Q: The target is a DUF4468 domain-containing protein from Bacteroidota, with this sequence: MKVIQFIMLFTAYLSFGQNQTKENFVLENNQVYWQKVFPRENIQEDSLKSLFETIVLSKFKYSKLDEKQSWLSFDVADDAIDFKKYGGGNFSTGIFAKQAHLYRVVAEFKDNRYRVTISQIQNIDDKVNAVNEPFEEAVTKRGEAFYNSKVAEKGLAIMNTYFTEKFTIPQVYKKKESDW

The starting antibody Fv, numbered sequentially along each chain, is: VH: QVQLTESGPGLVAPSQSLSITCTVSGFSVEEAILHWVRQPPGKGLEWLVVILLEDFKSYNSALKSRLSISKDNSKSQVFLKMNSLQTDDTAMYYCARLLFKDYWGQGTTLTVSS VL: DIELTQSPATLSVTPGDSVSLSCRASQSIYQHLHWYQQKSHESPRLLIKYVNLRESGIPSRFSGSGSGTDFTLSINSVETEDFGMYFCQQQFEGYFTFGGGTKLEIK

Predicted complex (target, then binder):
């Protein structure tokens, strides 16, 4: 319920262009979410949703799944990135990109495209009695602007690449084995 | 109107190969997700294979060495092939679209007998 | 391989009774569990997907619950058209498995 309402409010704010954006992360009203539109030619909404469910959703360890004809939503409780796979280093990458995360996903479907919104992102602290950190606290100065440090920007780029790959439905590529 | 129609040989001798066709109407087979599921007489359902895109297929691991699936978009058809048939391959074979807008064909019976 | 174990194998009930059908997975499949009905001489049809999301046109007397490894299909006040086979099915990580089924029959 809240995720649907948040998406509709976000669409209204996008019309006025008041957001800061880095690597598909959007800062709006002191909150940060990730949002990307994925185009896919020559496919109807129904088929696209079915592909997403079969290829993408089936690999998630989710909870609180809800769905309708044109969208679905779910929660992810523990998602860790192998940040070195995406060019990160122990000393050059913001701590938030080295942590596991929890978040909410909404996927929306239309003919020839789908949109993924990742919101309510928290950084998981595995120390005893630790409280999870809202993503905004790690990546923004008091919710007002993204940090501009090279370390923070590299962390966002790594996460952007990871989420993009995670939610991509593979294209059909035919690679000819015979080269004659 | 969605329709899935299975057709096959009906009776086949042991050690031969099966080829069953699913003819699709009412939606595009090119981007559709189609499954084959079989049901031996008086028994439960056994999933065989799914085809999503020409290069994306997932097989029942116990049967993978004997199964292949393909589709012909111009004919709106999906093909199941199974090699080295034995009598315990006797079953009703269904072509189905599962989960999203679920729809099952009527099935076609395969009997494997001498 | 993920195995789905359904119990009981057979339920004999009188119309109007309420019943619960069990499906247990050999490992956690989170909420990747679905329920199908198959009446005699008919193809299966989907009743409930993702544990508790009823398909369009399925009566409200059908409901699903559970998570992880233990799942239940409940039928409140069984009607004569409800007799038949019930299968659970999972697709965690892109591999599909059906349970062995529960036969719901008239006493």
């Amino acid at each position: 319920m809240k995720v649907i309402q948040f998406i509709m409010l976000f669409t209204a704010y996008l019309s006025f262009g008041q957001n800061q954006t880095k690597e598909n992360f959007v800062l709006e009203n002191n909150q940060v979410y990730w949002q990307k539109v994925f185009p896919r030619e020559n496919i109807q909404e129904d088929s696209l949703k079915s592909l997403f469910e079969t290829i993408v959703l089936s690999k998630f360890k989710y909870s609180k799944l809800d769905e309708k004809q044109s969208w679905l939503s779910f929660d992810v409780a523990d998602d860790a990135i192998d940040f070195k796979k995406y060019g990160g280093g122990n000393f050059s990458t913001g701590i938030f990109a080295k942590q596991a995360h929890l978040y909410r996903v909404v996927a929306e479907f239309k003919d020839n495209r789908y949109r993924v919104t990742i919101s309510q992102i928290q950084n998981i602290d595995d120390k005893v009695n630790a409280v999870n950190e809202p993503f905004e606290e790690a990546v923004t100065k008091r919710g007002e602007a993204f940090y501009n440090s090279k370390v923070a920007e590299k962390g966002l780029a790594i996460m952007n690449t990871y989420f993009t790959e995670k939610f991509t439905i593979p294209q059909v590529y035919k690679k000819k084995e015979s080269d004659w | 109107q969605v329709q899935l129609t299975e057709s096959g040989p009906g009776l086949v001798a042991p050690s031969q190969s099966l080829s069953i066709t699913c003819t699709v109407s009412g939606f595009s087979v090119e981007e559709a997700i189609l499954h084959w599921v079989r049901q031996p007489p008086g028994k439960g359902l056994e999933w065989l294979v799914v085809i999503l895109l020409e290069d994306f297929k997932s097989y029942n691991s116990a049967l993978k060495s004997r199964l292949s699936i393909s589709k012909d978009n111009s004919k709106s058809q999906v093909f199941l092939k199974m090699n080295s048939l034995q009598t315990d391959d006797t079953a009703m074979y269904y072509c189905a679209r599962l989960l999203f807008k679920d729809y099952w064909g009527q099935g076609t019976t395969l009997t494997v007998s001498s | 391989d993920i195995e789905l174990t359904q119990s009981p194998a057979t339920l004999s009930v009188t119309p109007g009774d309420s019943v619960s059908l069990s499906c247990r997975a050999s490992q956690s499949i989170y909420q990747h569990l679905h329920w199908y009905q198959q009446k005699s001489h008919e193809s299966p049809r989907l009743l409930i997907k993702y544990v508790n999301l009823r398909e369009s046109g399925i009566p409200s007397r059908f409901s699903g619950s559970g998570s992880g490894t233990d799942f239940t299909l409940s039928i409140n006040s069984v009607e004569t058209e409800d007799f038949g086979m019930y299968f659970c099915q999972q697709q965690f990580e892109g591999y599909f498995t059906f349970g062995g089924g529960t036969k719901l029959e008239i006493k």

Where does it sit?

A: The heavy chain covers a target helix around Asp46 to Ile55. The light chain meets that helix's end and the stretch from Phe60 to Glu67. Every structure and outcome here comes from prediction, with no binding measured.

Q: What does heavy-chain D55L do in CDR-H2?

A: Predicted affinity is essentially unchanged, so the template, the best design so far, stays. Aspartate and leucine both only graze target Val172, which suggests a peripheral position.

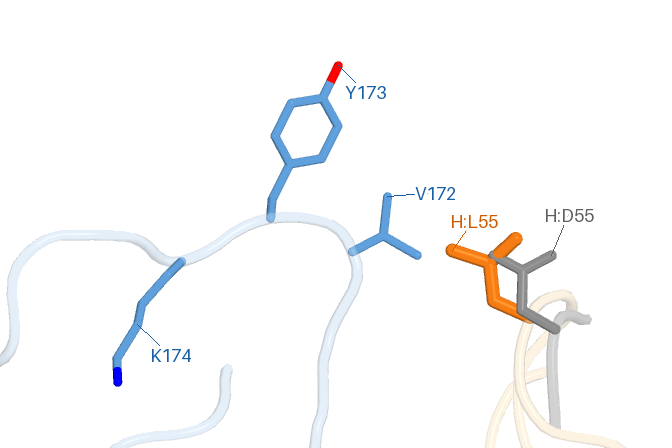
Heavy-chain D55L near target Val172, Tyr173 and Lys174, with the old side chain gray, the new one orange and target residues blue. Only one of the repeated predictions is pictured each time, with dashes for its possible hydrogen bonds; the discussion ignores those that don't recur across predictions.

Q: And light-chain K49M, in the framework?

A: Predicted affinity is lower, and the replacement is dropped. Lysine forms a salt bridge with target Glu67, while neutral methionine merely brushes Glu53 and Glu67. That bridge seems to outweigh any repulsion from the target's own Lys49 nearby.

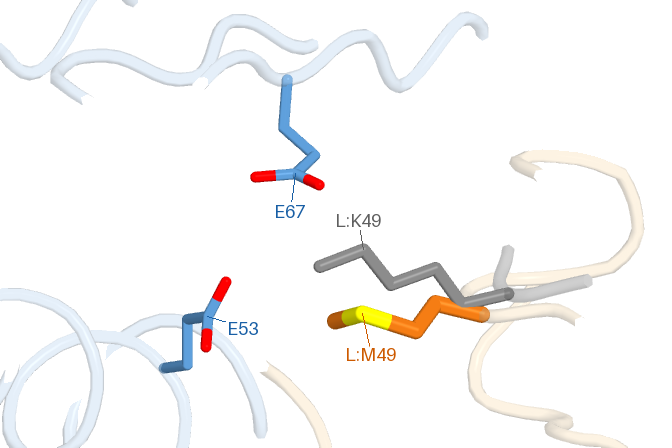
Light-chain K49M beside target Glu53 and Glu67.

Q: How does heavy-chain I33T fare in CDR-H1?

A: It leaves predicted affinity about level and is not kept. Isoleucine rests against target Ser50, Leu51 and Thr54, which the smaller threonine hardly reaches, so close packing here appears dispensable.

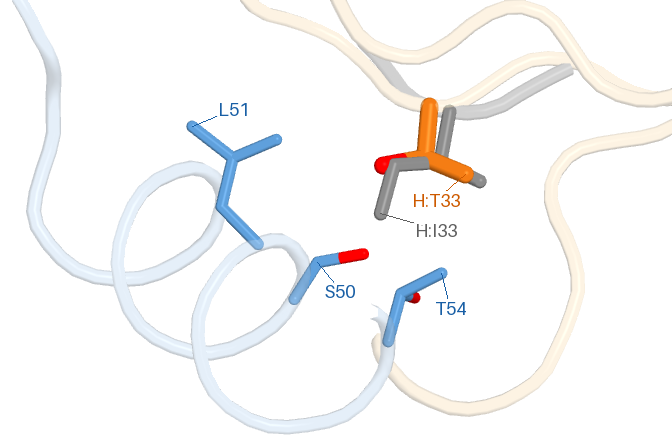
Heavy-chain I33T facing target Ser50, Leu51 and Thr54.

Q: What about light-chain Q31V in CDR-L1?

A: Predicted affinity is far lower, and the mutant is discarded. Glutamine lies against target Tyr62 and Ser63 and hydrogen-bonds to the Lys64 backbone. Valine's short, nonpolar side chain cannot make that bond, a plausible cause, though the mutant has no reliable placement to inspect.

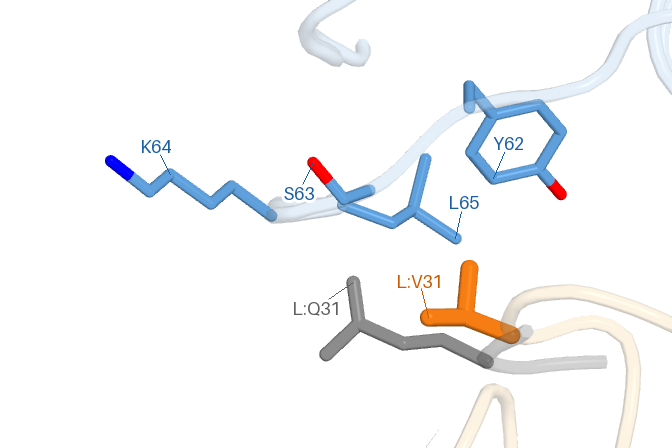
Light-chain Q31V beside target Tyr62, Ser63 and Lys64.

Q: What happens with heavy-chain K101H + light-chain Y50I?

A: This pair has much lower predicted affinity, and the template stays. In the template, CDR-H3 Lys101 forms a salt bridge with target Asp46, and CDR-L2 Tyr50 lies on target Leu57 and Leu65. The mutant's position is uncertain, and either the lost charge or the lost ring could be responsible.

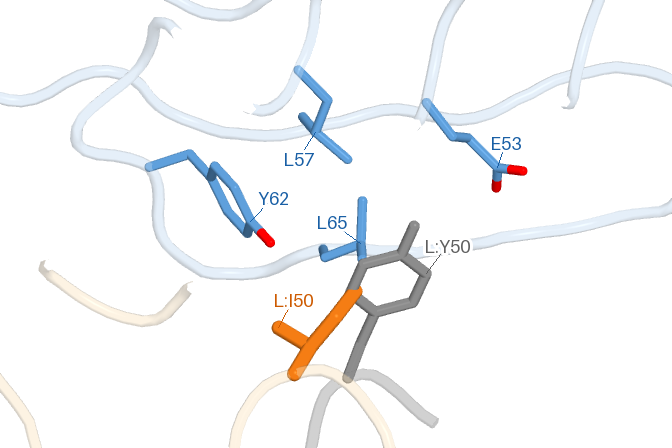
Light-chain Y50I among target Glu53, Leu57, Tyr62 and Leu65.

Q: And heavy-chain L52I in CDR-H2?

A: Predicted affinity hardly moves, so leucine remains. It touches target Leu51, Thr54 and Ile55, whereas isoleucine retains only Ile55. Light-chain His32 also loses its hydrogen bond to target Tyr62. Either branched shape apparently serves this hydrophobic patch.

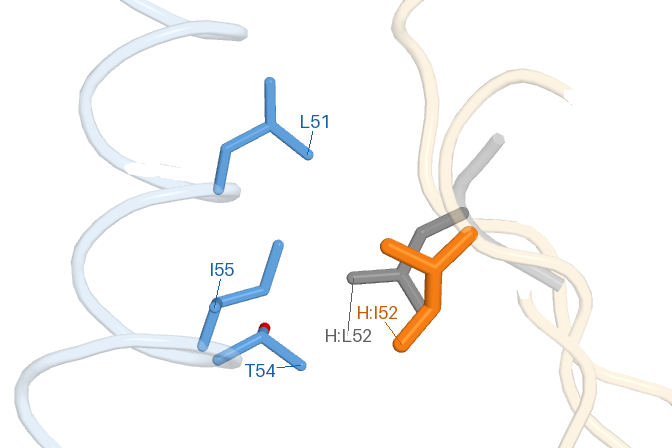
Heavy-chain L52I against target Leu51, Thr54 and Ile55.

Q: What comes of heavy-chain I33P + F100N?

A: Predicted affinity is higher, and this mutant becomes the template. Proline keeps target Ser50 and Leu51 but releases Thr54. In CDR-H3, where phenylalanine only packed, asparagine hydrogen-bonds to target Ser50 and the Asp46 backbone. Heavy-chain Arg97 gains a bond to Ser50, heavy-chain Phe56 reaches Ile55 and light-chain Phe96 reaches Thr54, although heavy-chain Lys101 loses its salt bridge. Polar partners may suit this polar stretch of helix, but neither replacement can be credited alone.

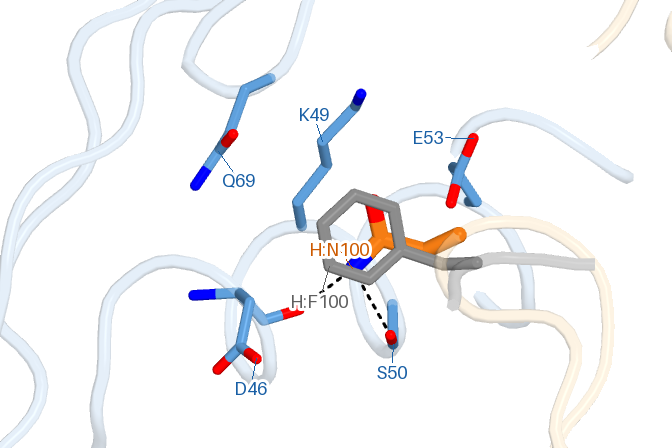
Heavy-chain F100N near target Asp46, Lys49 and Ser50.

Q: How about heavy-chain N100F + light-chain F92R?

A: The mutant is lower in predicted affinity and is set aside. The restored phenylalanine contacts only target Asp46, and the hydrogen bonds from position 100 vanish, as does heavy-chain Arg97's bond to Ser50. In CDR-L3, arginine gives up Phe92's packing on target Lys61, perhaps repelled by its charge. Either change could account for the decline.

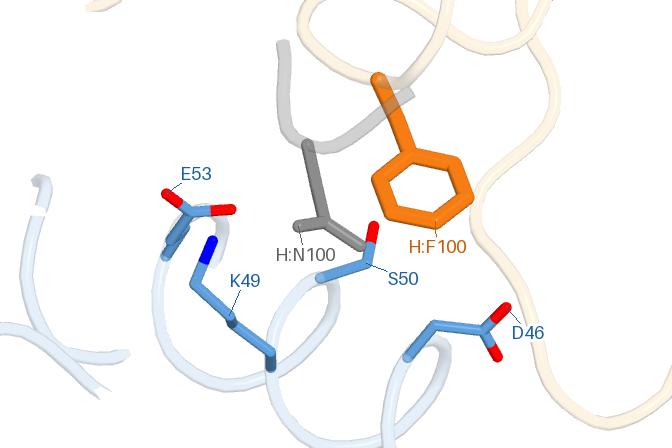
Heavy-chain N100F near target Asp46, Lys49 and Ser50.

Q: And heavy-chain E31R + light-chain Y50M?

A: Predicted affinity is far lower, so neither is kept. The template's CDR-H1 Glu31 leans on target Ile43, while Tyr50 now hydrogen-bonds to target Glu53 and contacts Leu57, Tyr62 and Leu65. Methionine has neither ring nor hydroxyl, but with a charge reversal alongside and no dependable model of the complex, the cause stays open.

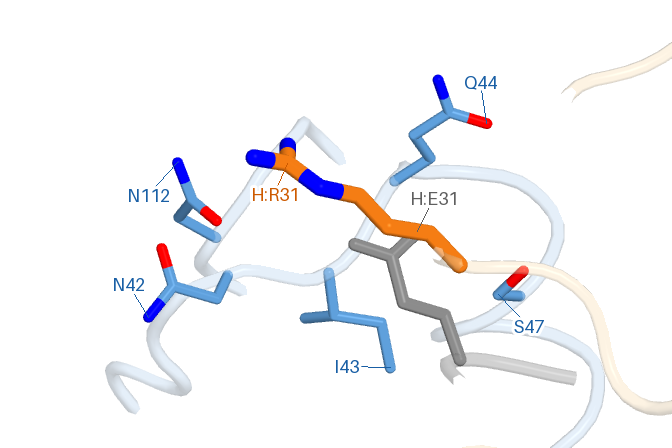
Heavy-chain E31R near target Asn42, Ile43 and Ser47.

Q: What do light-chain Q31R + Q91K do?

A: Together they give much lower predicted affinity, and the template stands. Arginine keeps the contacts with target Tyr62 and Ser63 but, like valine, does not supply glutamine's bond to the Lys64 backbone. In CDR-L3, Gln91 only skims target Ser58, whereas lysine presses on Thr54 and Ser58, and light-chain Phe96 loses Thr54. The missing bond or a crowded charge could be the cost.

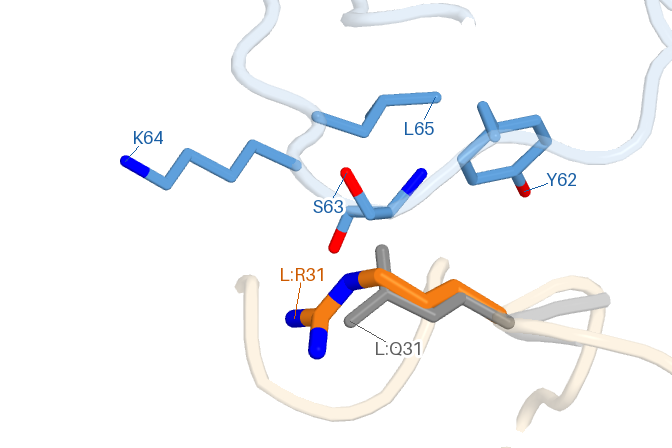
Light-chain Q31R beside target Tyr62, Ser63 and Lys64.

Q: What about heavy-chain E31Y?

A: Higher predicted affinity makes this the new template. Tyrosine packs against target Ile43 as glutamate did, and a backbone hydrogen bond to Ser47 disappears. The contacts alone do not explain the gain, though an uncharged ring may be a better neighbour for isoleucine.

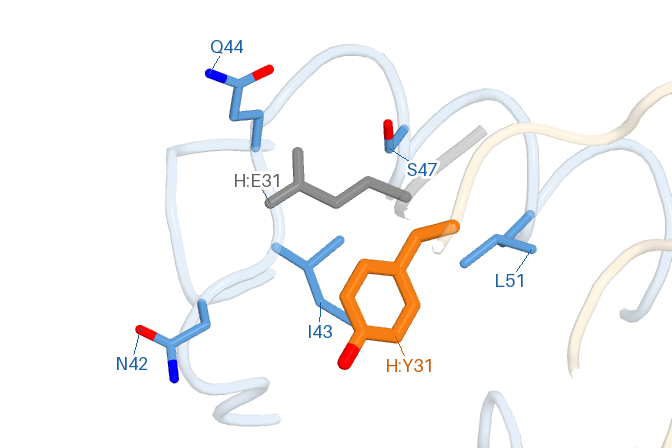
Heavy-chain E31Y near target Ile43, Ser47 and Leu51.

Q: And light-chain Y50W?

A: With tryptophan, predicted affinity is lower, so tyrosine stays. The larger ring keeps target Leu57 and Leu65 and extends to Tyr62 and Glu67, but loses the hydrogen bond to Glu53. Broader packing seemingly cannot make up for tyrosine's hydroxyl and fit.

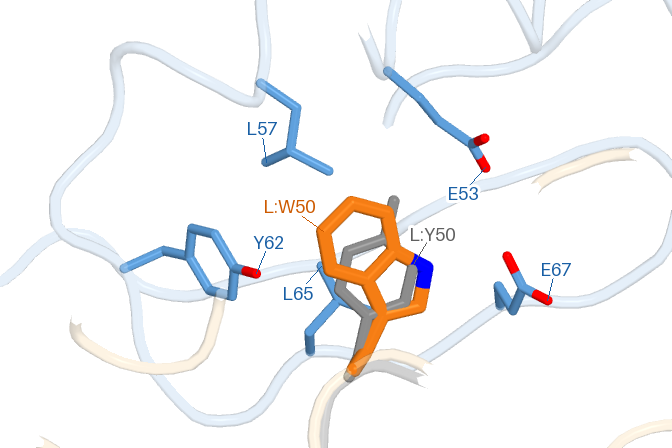
Light-chain Y50W among target Glu53, Leu57, Tyr62, Leu65 and Glu67.

Q: How do light-chain Q91I + F92S fare?

A: Predicted affinity comes out lower, and both are dropped. Position 91 remains at the fringe of target Ser58, while serine forfeits the ring's contact with Lys61. That loss echoes F92R, although neither Phe92 replacement appears alone.

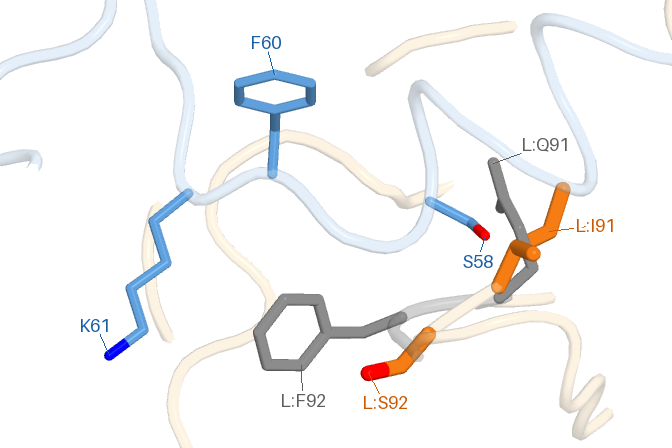
Light-chain Q91I + F92S near target Ser58, Phe60 and Lys61.

Q: What follows from heavy-chain F56L + N100H?

A: Predicted affinity is higher, and the template takes both. In CDR-H2, leucine preserves the contact with target Ile55. Histidine packs against target Asp46 and Lys49, hydrogen-bonds to Asp46, and uses its backbone to bond with Ser50 and Glu53. Heavy-chain Lys101 gains a bond to target Gln69, while heavy-chain Arg97 loses a salt bridge with Asp46. A polar ring may combine packing with bonding, but its share is not isolated.

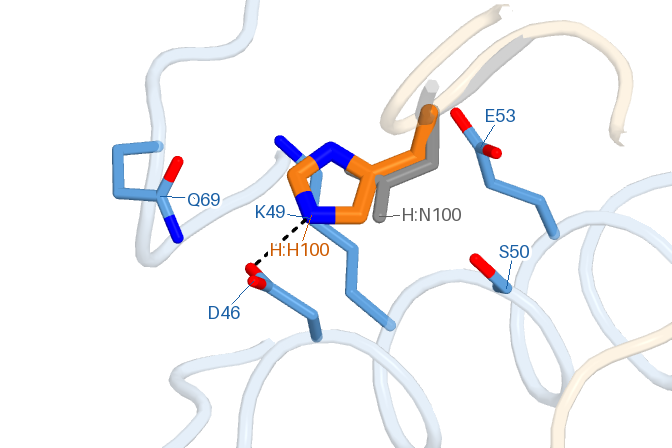
Heavy-chain N100H near target Asp46, Lys49, Ser50 and Glu53.

Q: And light-chain H32A + E93G?

A: Predicted affinity is about the same, so the template is retained. In CDR-L1, alanine abandons histidine's hydrogen bonds to target Tyr62 and the Phe60 backbone. In CDR-L3, glycine loses a backbone bond with Ser58. Light-chain Gln31's backbone bond to Tyr62 and Phe92's contact with Lys61 also go, while Tyr50 gains packing on Glu53. The contacts do not explain why this costs so little.

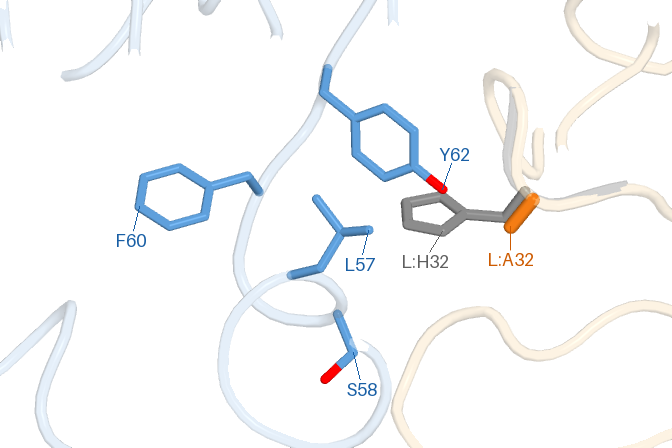
Light-chain H32A near target Ser58, Phe60 and Tyr62.

Q: Which design is best overall?

A: The one carrying heavy-chain E31Y + I33P + F56L + F100H, with the light chain unchanged. Its interface is confidently modelled, and its predicted affinity is far higher than the start's. Its sequence is: VH: QVQLTESGPGLVAPSQSLSITCTVSGFSVEYAPLHWVRQPPGKGLEWLVVILLEDLKSYNSALKSRLSISKDNSKSQVFLKMNSLQTDDTAMYYCARLLHKDYWGQGTTLTVSS VL: DIELTQSPATLSVTPGDSVSLSCRASQSIYQHLHWYQQKSHESPRLLIKYVNLRESGIPSRFSGSGSGTDFTLSINSVETEDFGMYFCQQQFEGYFTFGGGTKLEIK

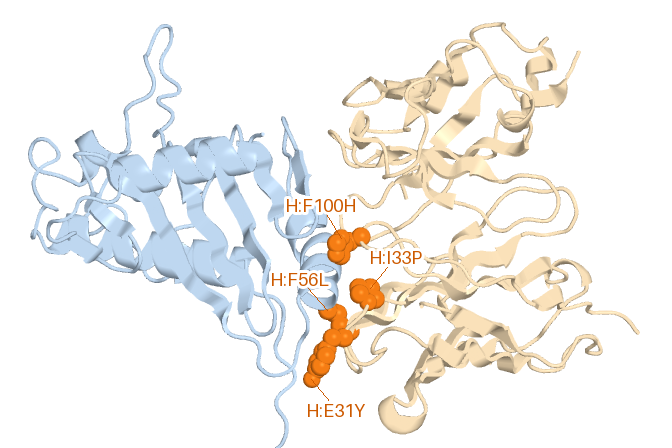
The final complex, with the target pale blue, the binder pale orange and side chains that differ from the start as orange spheres.

Q: What does this target want from a binder?

A: On the heavy chain, the predictions favor tyrosine at 31 beside target Ile43, and hydrophobic side chains at 52 and 56 over Ile55. Designs with Pro33 and a polar residue at 100, facing target Asp46 and Ser50, also do well, though that evidence comes from paired replacements.

On the light chain, they favor Gln31 reaching the target's Lys64 backbone, Lys49 pairing with Glu67, and Tyr50 bonding to Glu53 while covering Leu57 and Leu65. Phe92 is tentatively worth keeping. They argue against nonpolar substitutes for Gln31 or Lys49, a bulkier ring at 50, and assuming that more contacts mean a better design.